Tuning an antibody against a fish interferon

The target is interferon a3-like from Simochromis diagramma: MPLQDEDKLAFIVQILEEVAALFEEHRSSAPWEENTVENFLNIVNKQAEELRSCIGSHSYTTQKVQRRTEMYFKRLSNEILKKNGYSAEAWETIRNITKDHLSQCGFLVNSLGNAH

The starting antibody Fv, with residues marked HC (heavy chain) or LC (light chain) and numbered sequentially along each chain: VH: EVQLQQSGPELVQPGASVKISCKTSGYGYANALAHWVKQSHGKSLEWIGGILLENGSTSYKQSFKDKATLTVDKSSSTAYMELNSLTSEDSAVYYCATAFREYWGQGTLVTVSA VL: DILLTQSPAILSVSPGERVSFSCRASQSISDALHWFQQRINGSPRLLIEYASSSLSGIPSRFSGSGSGTDFTLTINSVESEDIADYYCQQSYSLEDTFGSGTKLEIK

Folding the sequences together gives this model.
């Protein structure tokens, strides 16, 4: 069942911010050119900022959901990147995982945008 | 729901090798990395190593570096661990687990008979 | 090389009692400490991740606390199904380590 629209936006913003933080951490170890990573981060961060401006002052996901999302990205960083030496292979695995998350965020954002 | 199905028990002679399989029925982050863990009878768990399922990149605990070889068949979502030069010290139950260790296989008993 | 020391080796309690399991790390591991349950003939089951975060489906009677070097798993009202071995595991270093375990027995 879907969350309220403002709660969905808050969740999407958290996902975007966590993805940006994940790629920013140790970005010099990523196998892609610096411009590519910088452009990606600019896009993700801009989307998060624009969506955040649409959210009311105290709209947020529950503390439980927020914490589980934080733990998930903490485990991605630790178990995939750090423990595999920030290798190109580990980064490609992260890219594949986060690509699915960002695609799902785009789907949710599009459905909200047509909510007239 | 993720399930990890391991190959059945092995009874082997000293000096031989054994290859254990771990097939996952899941996707996403659960399929990103497989961990392998040893548990000798009456003892604690001991991490052996891990393998990235997408590309086969491996990491090993130093003490297992010359004992275990991890491989993956991406098309069948199956991870493998081969143990070489078996001795009685290698008799144990061996588990595979997902990246966050939320899901574990049922274990594979390896018995090295004298 | 991070050692995890679990104490005591055996806890023997009556149903309904509160029980606590101790895990101490040989150096600070921040909150990178996880708790597992293993019933006889069963596979390990992750209960608590990152010291205090319960996994989905874990009974509320299980809780975790601690940071740095001292960590505790608590069952606030033990049930007969909780008979098992309990292990802590750290993920702070590149090589995981597990504690030696604590066996929970029910009188």
């Amino acid at each position: 069942m879907p969350l309220q629209d403002e709660d969905k936006l808050a969740f999407i913003v958290q996902i975007l911010e966590e993805v940006a933080a994940l790629f920013e951490e140790h970005r010099s170890s990523a196998p892609w050119e610096e411009n590519t990573v910088e452009n990606f981060l600019n896009i993700v961060n801009k989307q998060a900022e624009e969506l955040r401006s649409c959210i009311g002052s105290h709209s947020y996901t529950t503390q439980k959901v927020q914490r589980r999302t934080e733990m998930y990205f903490k485990r991605l960083s630790n178990e995939i990147l750090k423990k595999n030496g920030y290798s190109a292979e580990a980064w490609e695995t992260i890219r594949n995982i986060t690509k699915d998350h960002l695609s799902q965020c785009g789907f949710l954002v599009n459905s909200l945008g047509n909510a007239h | 729901e993720v399930q990890l199905q391991q190959s059945g028990p092995e009874l082997v002679q000293p000096g031989a090798s054994v290859k254990i399989s771990c097939k996952t029925s899941g996707y996403g982050y659960a399929n990103a990395l497989a961990h392998w863990v040893k548990q000798s009878h009456g003892k604690s768990l001991e991490w052996i190593g891990g393998i990235l399922l997408e590309n086969g990149s491996t990491s090993y605990k130093q003490s297992f570096k010359d004992k275990a070889t991890l491989t993956v068949d991406k098309s069948s979502s199956t991870a493998y661990m081969e143990l070489n030069s078996l001795t009685s010290e290698d008799s144990a139950v061996y588990y595979c687990a997902t990246a966050f260790r939320e899901y574990w296989g049922q274990g594979t008993l390896v018995t090295v008979s004298a | 090389d991070i050692l995890l020391t679990q104490s005591p080796a055996i806890l023997s309690v009556s149903p309904g009692e509160r029980v606590s399991f101790s895990c101490r790390a040989s150096q600070s591991i921040s909150d990178a400490l996880h708790w597992f349950q293993q019933r006889i003939n069963g596979s390990p089951r992750l209960l608590i991740e990152y010291a205090s975060s319960s996994l989905s489906g874990i009974p509320s009677r299980f809780s975790g606390s601690g940071s740095g070097t001292d960590f505790t798993l608590t069952i606030n009202s033990v049930e007969s199904e909780d008979i098992a071995d309990y292990y802590c595991q750290q993920s702070y270093s590149l090589e995981d380590t597990f504690g030696s375990g604590t066996k929970l027995e029910i009188k």

All structures and outcomes here come from computational predictions of the interface, not from measurements.

1. Problem: What happens with glycine in place of HC Arg101, tryptophan in place of LC Glu49 and aspartate in place of LC Ser53? The old residues pair with the target's Glu79, Arg75 and Arg67, respectively, the first two through salt bridges and the serine through a hydrogen bond. Solution: The mutant ranks far lower than the starting baseline. No reliable pose emerges, so the loss of the salt bridges is only a plausible explanation.

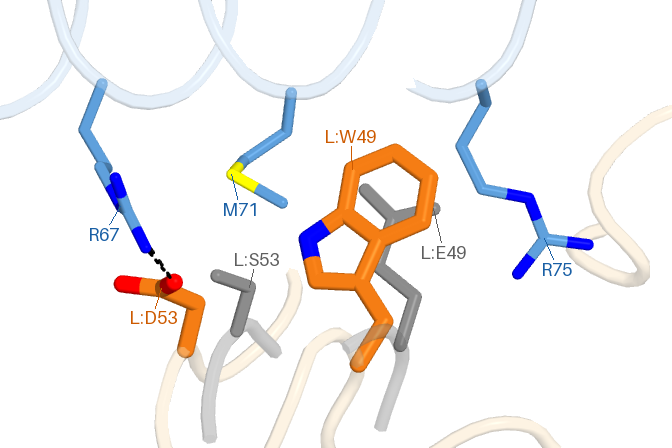
Tryptophan at LC 49 and aspartate at LC 53 near target Arg67, Met71 and Arg75, with old side chains gray, new ones orange and target residues blue. These views use one predicted model apiece and draw its polar contacts as dashes; the text counts only contacts that most of the models share.

2. Problem: How does the baseline take asparagine in place of HC Ser59, threonine in place of LC Asp31 and aspartate in place of LC Ser91? Ser59 grazes target Lys83 and Asn84, Asp31 forms a salt bridge with Lys74, and Ser91 makes a backbone hydrogen bond to Asn78. Solution: These mutations are predicted to be strongly deleterious. The binder's placement becomes uncertain. Losing the Lys74 pairing, or bringing an acid near target Glu79, could be responsible.

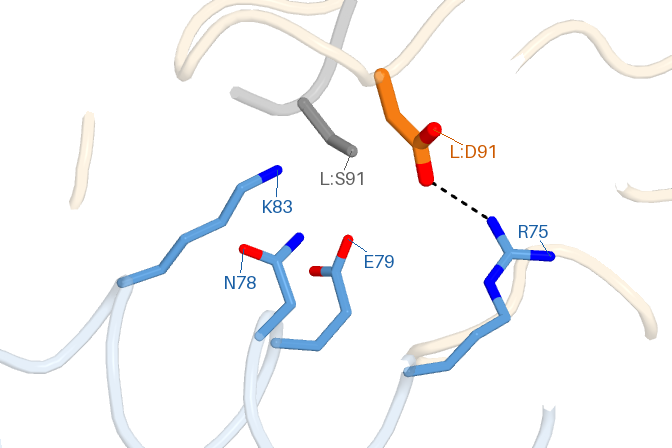
Aspartate in place of LC Ser91, with target Arg75, Asn78, Glu79 and Lys83.

3. Problem: What does threonine do in place of LC Leu94, which rests against target Lys82? Solution: It ranks higher and becomes the baseline. Thr94 packs against target Lys83 and makes a backbone hydrogen bond to it. The smaller side chain probably lets the CDR-L3 loop settle closer to this lysine.

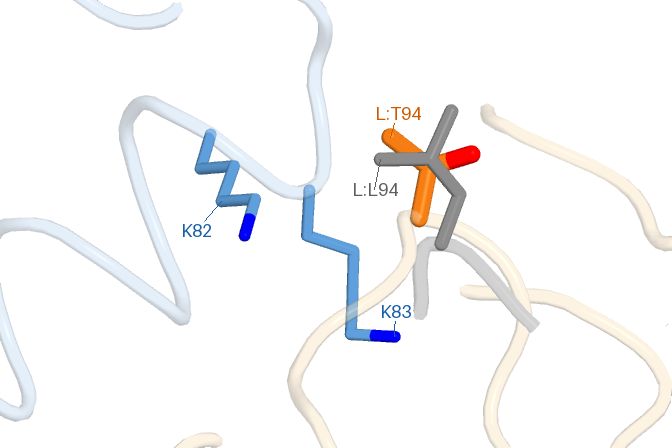
Threonine in place of LC Leu94, beside target Lys82 and Lys83.

4. Problem: What follows from aspartate in place of HC Leu33, isoleucine in place of HC Ala99 and methionine in place of LC Glu49? Leu33 packs against target Ile80, Ala99 skims Glu79 and Ile80, and Glu49 pairs with Arg75. Solution: The mutant is predicted to bind much more weakly. Asp33 finds no lasting partner, Ile99 adds little, and HC Leu52 loses target Glu89. Met49 lies against Met71 and Arg75 but cannot form a salt bridge. Giving up both a hydrophobic contact and a charge pair likely costs too much.

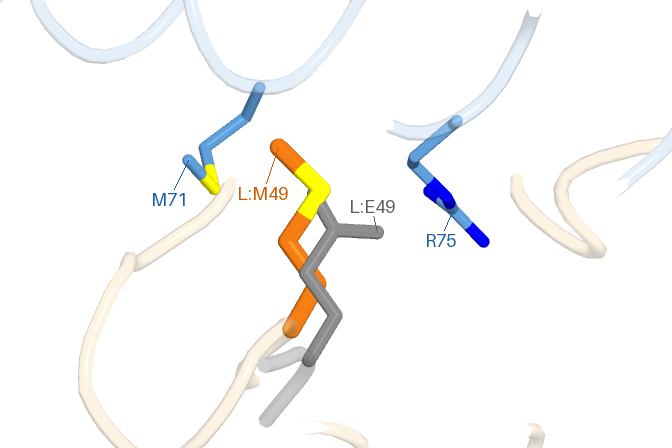
Methionine in place of LC Glu49, with target Met71 and Arg75.

5. Problem: How about proline in place of HC Tyr29 and leucine in place of HC Glu54? In the baseline, the tyrosine contacts target Ile97, Asp100 and His101, while the glutamate only brushes Thr93 and Asn96. Solution: The pair is predicted to stabilize the complex, and both are carried forward. Pro29 sits against target Tyr72 and Ile97, and Leu54 against Glu92 and Asn96. Proline may stiffen its loop, and leucine removes a negative charge near Glu92, but their contributions cannot be separated.

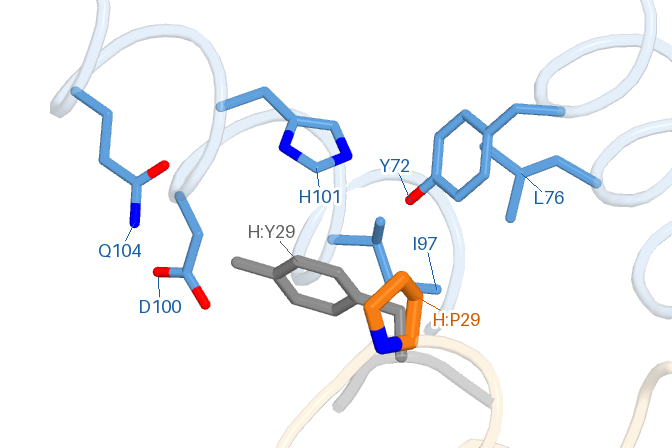
Proline in place of HC Tyr29, with target Tyr72, Ile97, Asp100 and His101.

6. Problem: What is the effect of glutamate in place of HC His35 and tyrosine in place of LC Thr94? The histidine lies at the edge of target Glu79, and the threonine holds the backbone hydrogen bond to Lys83. Solution: This mutant ranks much worse. Glu35 makes no stable contact and Tyr94 hardly reaches Lys83. LC Tyr92 also loses its backbone bond to Lys82, and HC Leu33 leaves Ile80. The ring may displace CDR-L3, while Glu79 may repel the new acid.

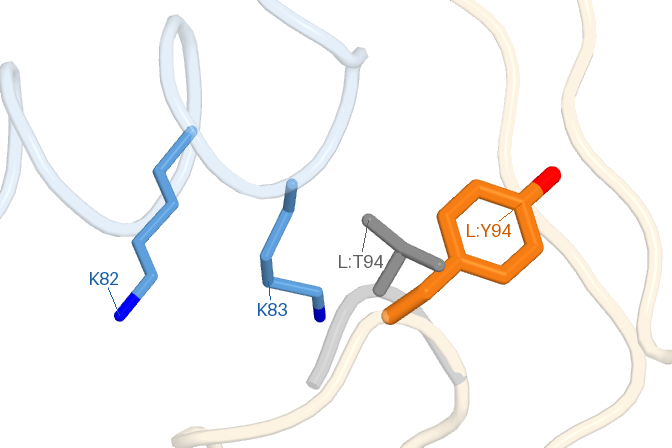
Tyrosine in place of LC Thr94, near target Lys82 and Lys83.

7. Problem: What comes of phenylalanine in place of HC Leu52 and glutamate in place of HC Arg101? Leu52 nestles among target Ile80, Asn84, Glu89 and Ala90, and Arg101 pairs with Glu79. Solution: The predicted effect is strongly destabilizing. Phe52 contacts Ile80 and Thr93, and Glu101 has no consistent partner. The salt bridge from HC Glu102 to target Arg75 disappears, as do the backbone bonds from LC Tyr92 and Thr94. Reversing the charge opposite Glu79 is a likely contributor.

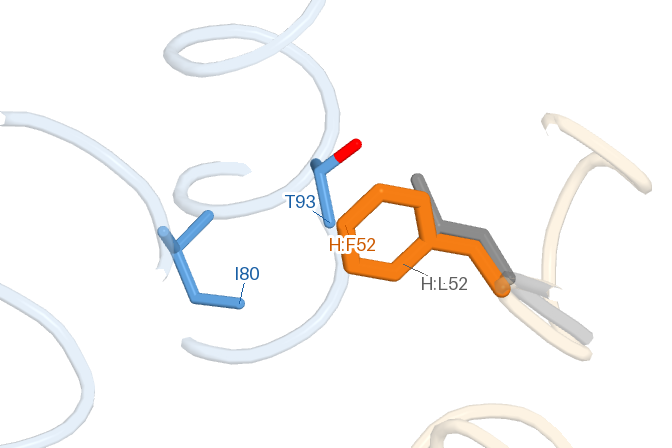
Phenylalanine in place of HC Leu52, with target Ile80 and Thr93 and the old binder overlaid on the new pose.

8. Problem: How does the baseline respond to glutamine in place of HC Arg101, arginine in place of LC Ser53 and phenylalanine in place of LC Thr94? The old residues supply the salt bridge to target Glu79, a light touch on Arg67 and Met71, and the bond to Lys83. Solution: The mutant ranks far lower. Gln101 holds nothing steadily, Phe94 only grazes Lys83, and Arg53 presses a like charge against Arg67. HC Phe100 gains a backbone bond to Arg75, but HC Glu102 loses its salt bridge there and LC Tyr50 its bond to Asn78. Any of the mutations could contribute.

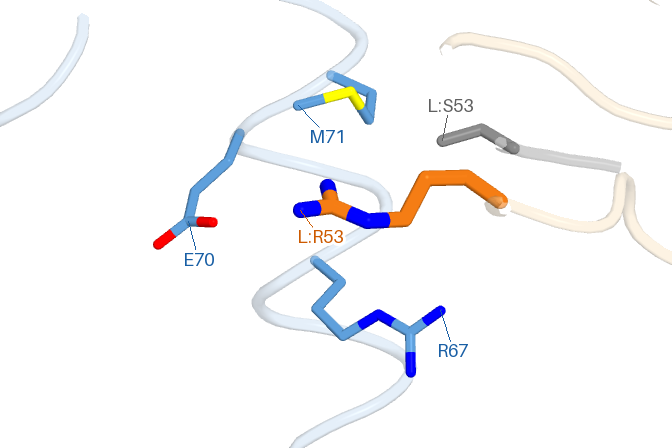
Arginine in place of LC Ser53, with target Arg67, Glu70 and Met71.

9. Problem: What about glutamine in place of HC Leu52 and threonine in place of HC Ala99? The leucine contacts target Ile80, Asn84, Glu89 and Ala90, while the alanine skims Glu79 and Ile80. Solution: The combination is predicted to be neutral, so the baseline stays. Gln52 keeps Glu89 and hydrogen-bonds to Thr93, and Thr99 packs against Ile80. These gains may offset the losses, which include HC Phe100's contact with Tyr72 and HC Glu102's with Arg75.

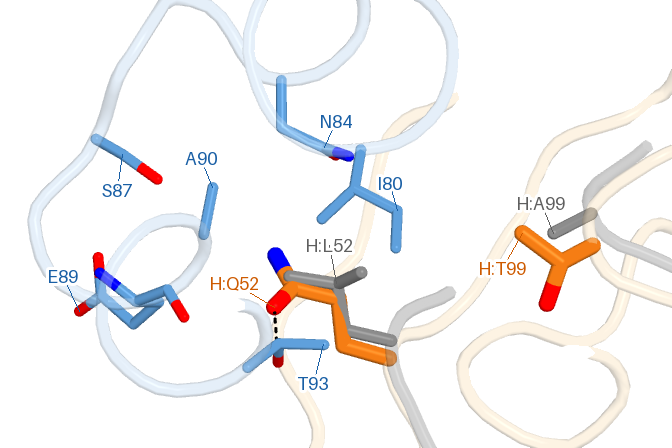
Glutamine at HC 52 and threonine at HC 99, with target Ile80, Asn84, Glu89 and Thr93.

10. Problem: What happens with threonine in place of HC Ala99, asparagine in place of LC Ser53 and aspartate in place of LC Tyr92? Ala99 is loosely near target Glu79 and Ile80, Ser53 near Arg67 and Met71, and Tyr92 makes a backbone bond to Lys82. Solution: The ranking is about level, and nothing is kept. Asn53 hydrogen-bonds to Arg67, and Asp92 adds a salt bridge to Lys82 while retaining the backbone bond. Thr99 reaches Ile80, but HC Leu33 loses it and HC Phe100 loses Tyr72. Exposed polar pairs may earn little because water competes for them.

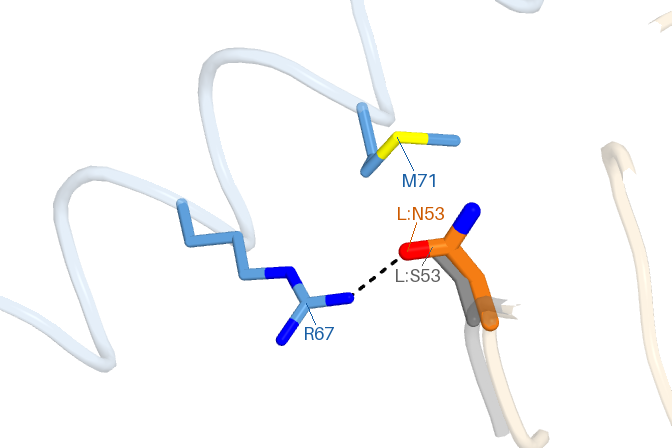
Asparagine in place of LC Ser53, beside target Arg67 and Met71.

11. Problem: What results from tyrosine back in place of HC Pro29, with alanine in place of LC Ser91? The proline packs against target Tyr72 and Ile97, and the serine now just brushes Glu79. Solution: The mutant ranks about the same, leaving the baseline unchanged. Tyr29 keeps Tyr72, Ala91 makes only slight contacts, and LC Thr94 gains packing against Lys83. This hints that proline is not essential to the earlier gain, although Ala91 clouds the comparison.

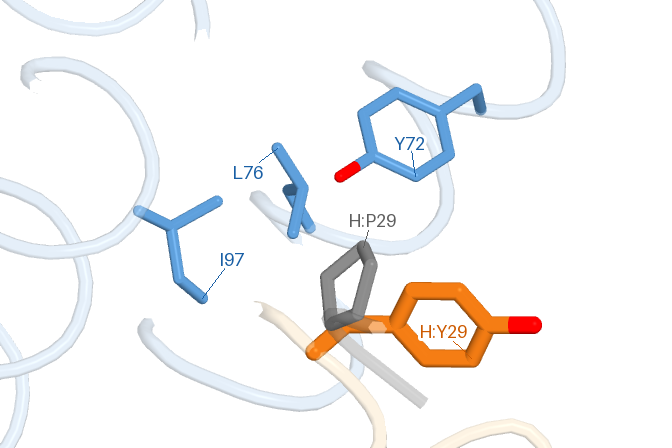
Tyrosine in place of HC Pro29, with target Tyr72, Leu76 and Ile97.

12. Problem: How do aspartate in place of LC Tyr50 and glutamate in place of LC Asp96 fare? Tyr50 lies against target Met71 and Lys74 and hydrogen-bonds to Asn78 and Glu79, while Asp96 pairs with Lys83. Solution: Predicted binding is much weaker. Asp50 retains only Met71, and Glu96 keeps the salt bridge but approaches the like-charged Glu79. LC Ser91 gains a backbone bond to Lys83, while LC Tyr92 and Thr94 lose theirs. A short acid probably cannot replace both the tyrosine's ring and its hydroxyl.

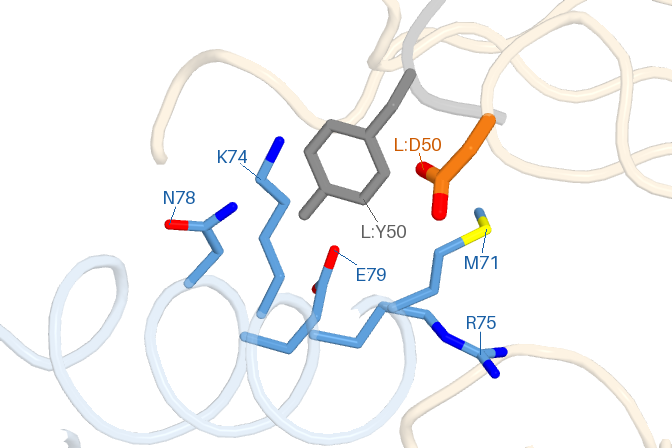
Aspartate in place of LC Tyr50, with target Met71, Lys74, Asn78 and Glu79.

13. Problem: What does tyrosine do in place of HC Leu33, HC Ser57 and LC Asp96 together? These contact target Ile80, Glu89 and Lys83, respectively, the last through a salt bridge. Solution: The mutant ranks better and is the new baseline. Tyr33 packs against Lys83 and Asn84, and Tyr57 covers Asn84, Ser87 and Glu89. Tyr96 lies along Lys83 and hydrogen-bonds to Glu79. HC Leu52 gains Thr93 and HC Arg101 no longer crowds Lys83, though HC Phe100 loses Tyr72 and Leu76. Broad rings with polar tips seem to suit this surface, but no single tyrosine can take the credit.

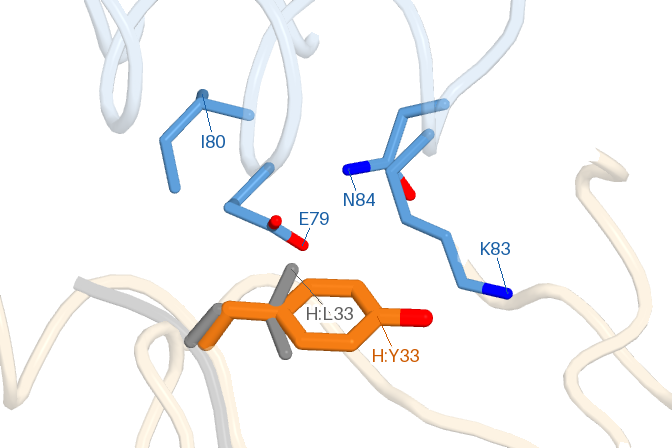
Tyrosine in place of HC Leu33, with target Glu79, Ile80, Lys83 and Asn84.

14. Problem: What follows from arginine in place of both HC Tyr33 and HC Ser59, plus tryptophan in place of LC Tyr92? Tyr33 packs against target Lys83 and Asn84, Ser59 grazes them, and Tyr92 makes a backbone bond to Lys82. Solution: The set is predicted to be highly deleterious. It yields no dependable pose, so repulsion between the arginines and the target's lysines remains a guess.

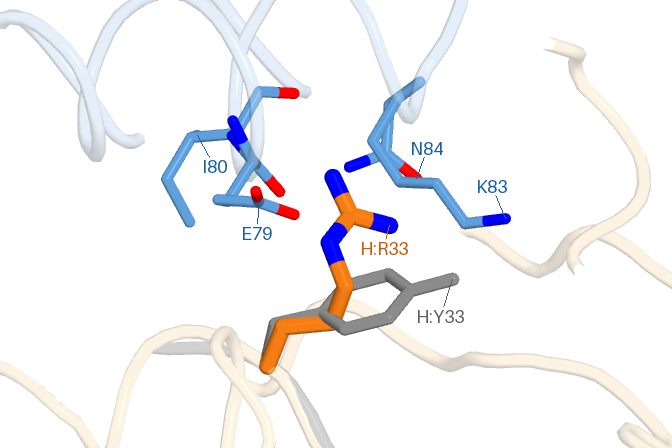
Arginine in place of HC Tyr33, overlaid on the earlier design's pose, with target Glu79, Ile80, Lys83 and Asn84.

15. Problem: What is the effect of glutamate in place of HC Asn55, arginine in place of HC Tyr57 and glutamine in place of LC Asp31? Asn55 hydrogen-bonds to target Glu92 and the backbone of Glu89, Tyr57 covers Asn84, Ser87 and Glu89, and Asp31 pairs with Lys74. Solution: The mutant ranks far worse. The binder shifts to another pose, where Glu55 has no stable partner, Arg57 grazes target Phe107 and Gln31 makes only glancing contacts. Lost anchors and an acid facing the target's glutamates may disfavor the original site.

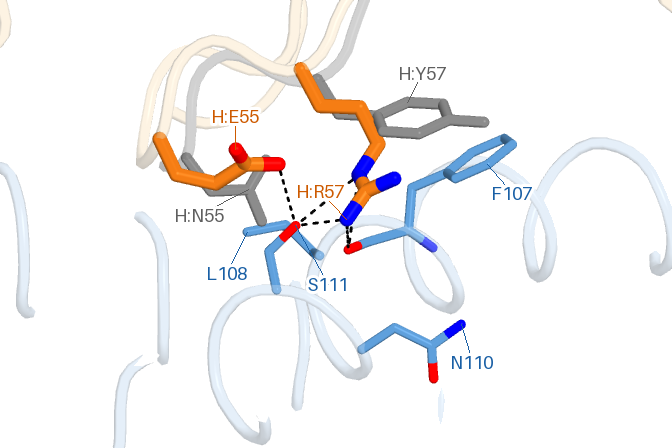
Arginine at HC 57 and glutamate at HC 55, with target Phe107, Leu108, Asn110 and Ser111 and the old binder overlaid on the new pose.

The best design is mutant 13, which ranks far higher than the start and has a confidently predicted interface. It carries HC Pro29, Tyr33, Leu54 and Tyr57, and LC Thr94 and Tyr96.

Its sequence is: VH: EVQLQQSGPELVQPGASVKISCKTSGYGPANAYAHWVKQSHGKSLEWIGGILLLNGYTSYKQSFKDKATLTVDKSSSTAYMELNSLTSEDSAVYYCATAFREYWGQGTLVTVSA VL: DILLTQSPAILSVSPGERVSFSCRASQSISDALHWFQQRINGSPRLLIEYASSSLSGIPSRFSGSGSGTDFTLTINSVESEDIADYYCQQSYSTEYTFGSGTKLEIK

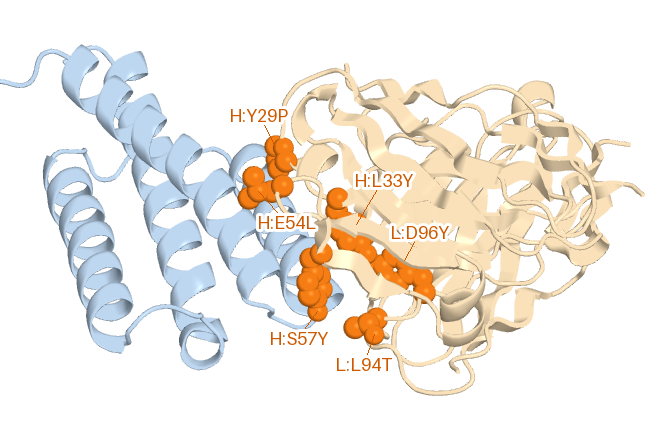
The final complex, with the target pale blue, the binder pale orange and side chains that differ from the start as orange spheres.

The predictions favor matching the charges on the target's helix: HC Arg101 opposite Glu79, LC Asp31 opposite Lys74 and LC Glu49 opposite Arg75. They also favor aromatic rings along that helix, with LC Tyr50 against Met71 and Lys74, HC Phe100 against Arg75 and Glu79, and tyrosines at HC 33 and LC 96 around Lys83, which does not appear to need a salt bridge. Compact threonine at LC 94 suits the backbone bonding from CDR-L3 to Lys82 and Lys83. From target Asn84 to Thr93, the preferred partners are uncharged: HC Leu52, Leu54, Asn55 and Tyr57.

The predictions argue against removing those charge pairs or LC Tyr50, putting an aromatic ring at LC 94, charging HC 33, or adding like charges beside target Glu79 or Arg67. These warnings all come from mutants with several changes, so each is an inference.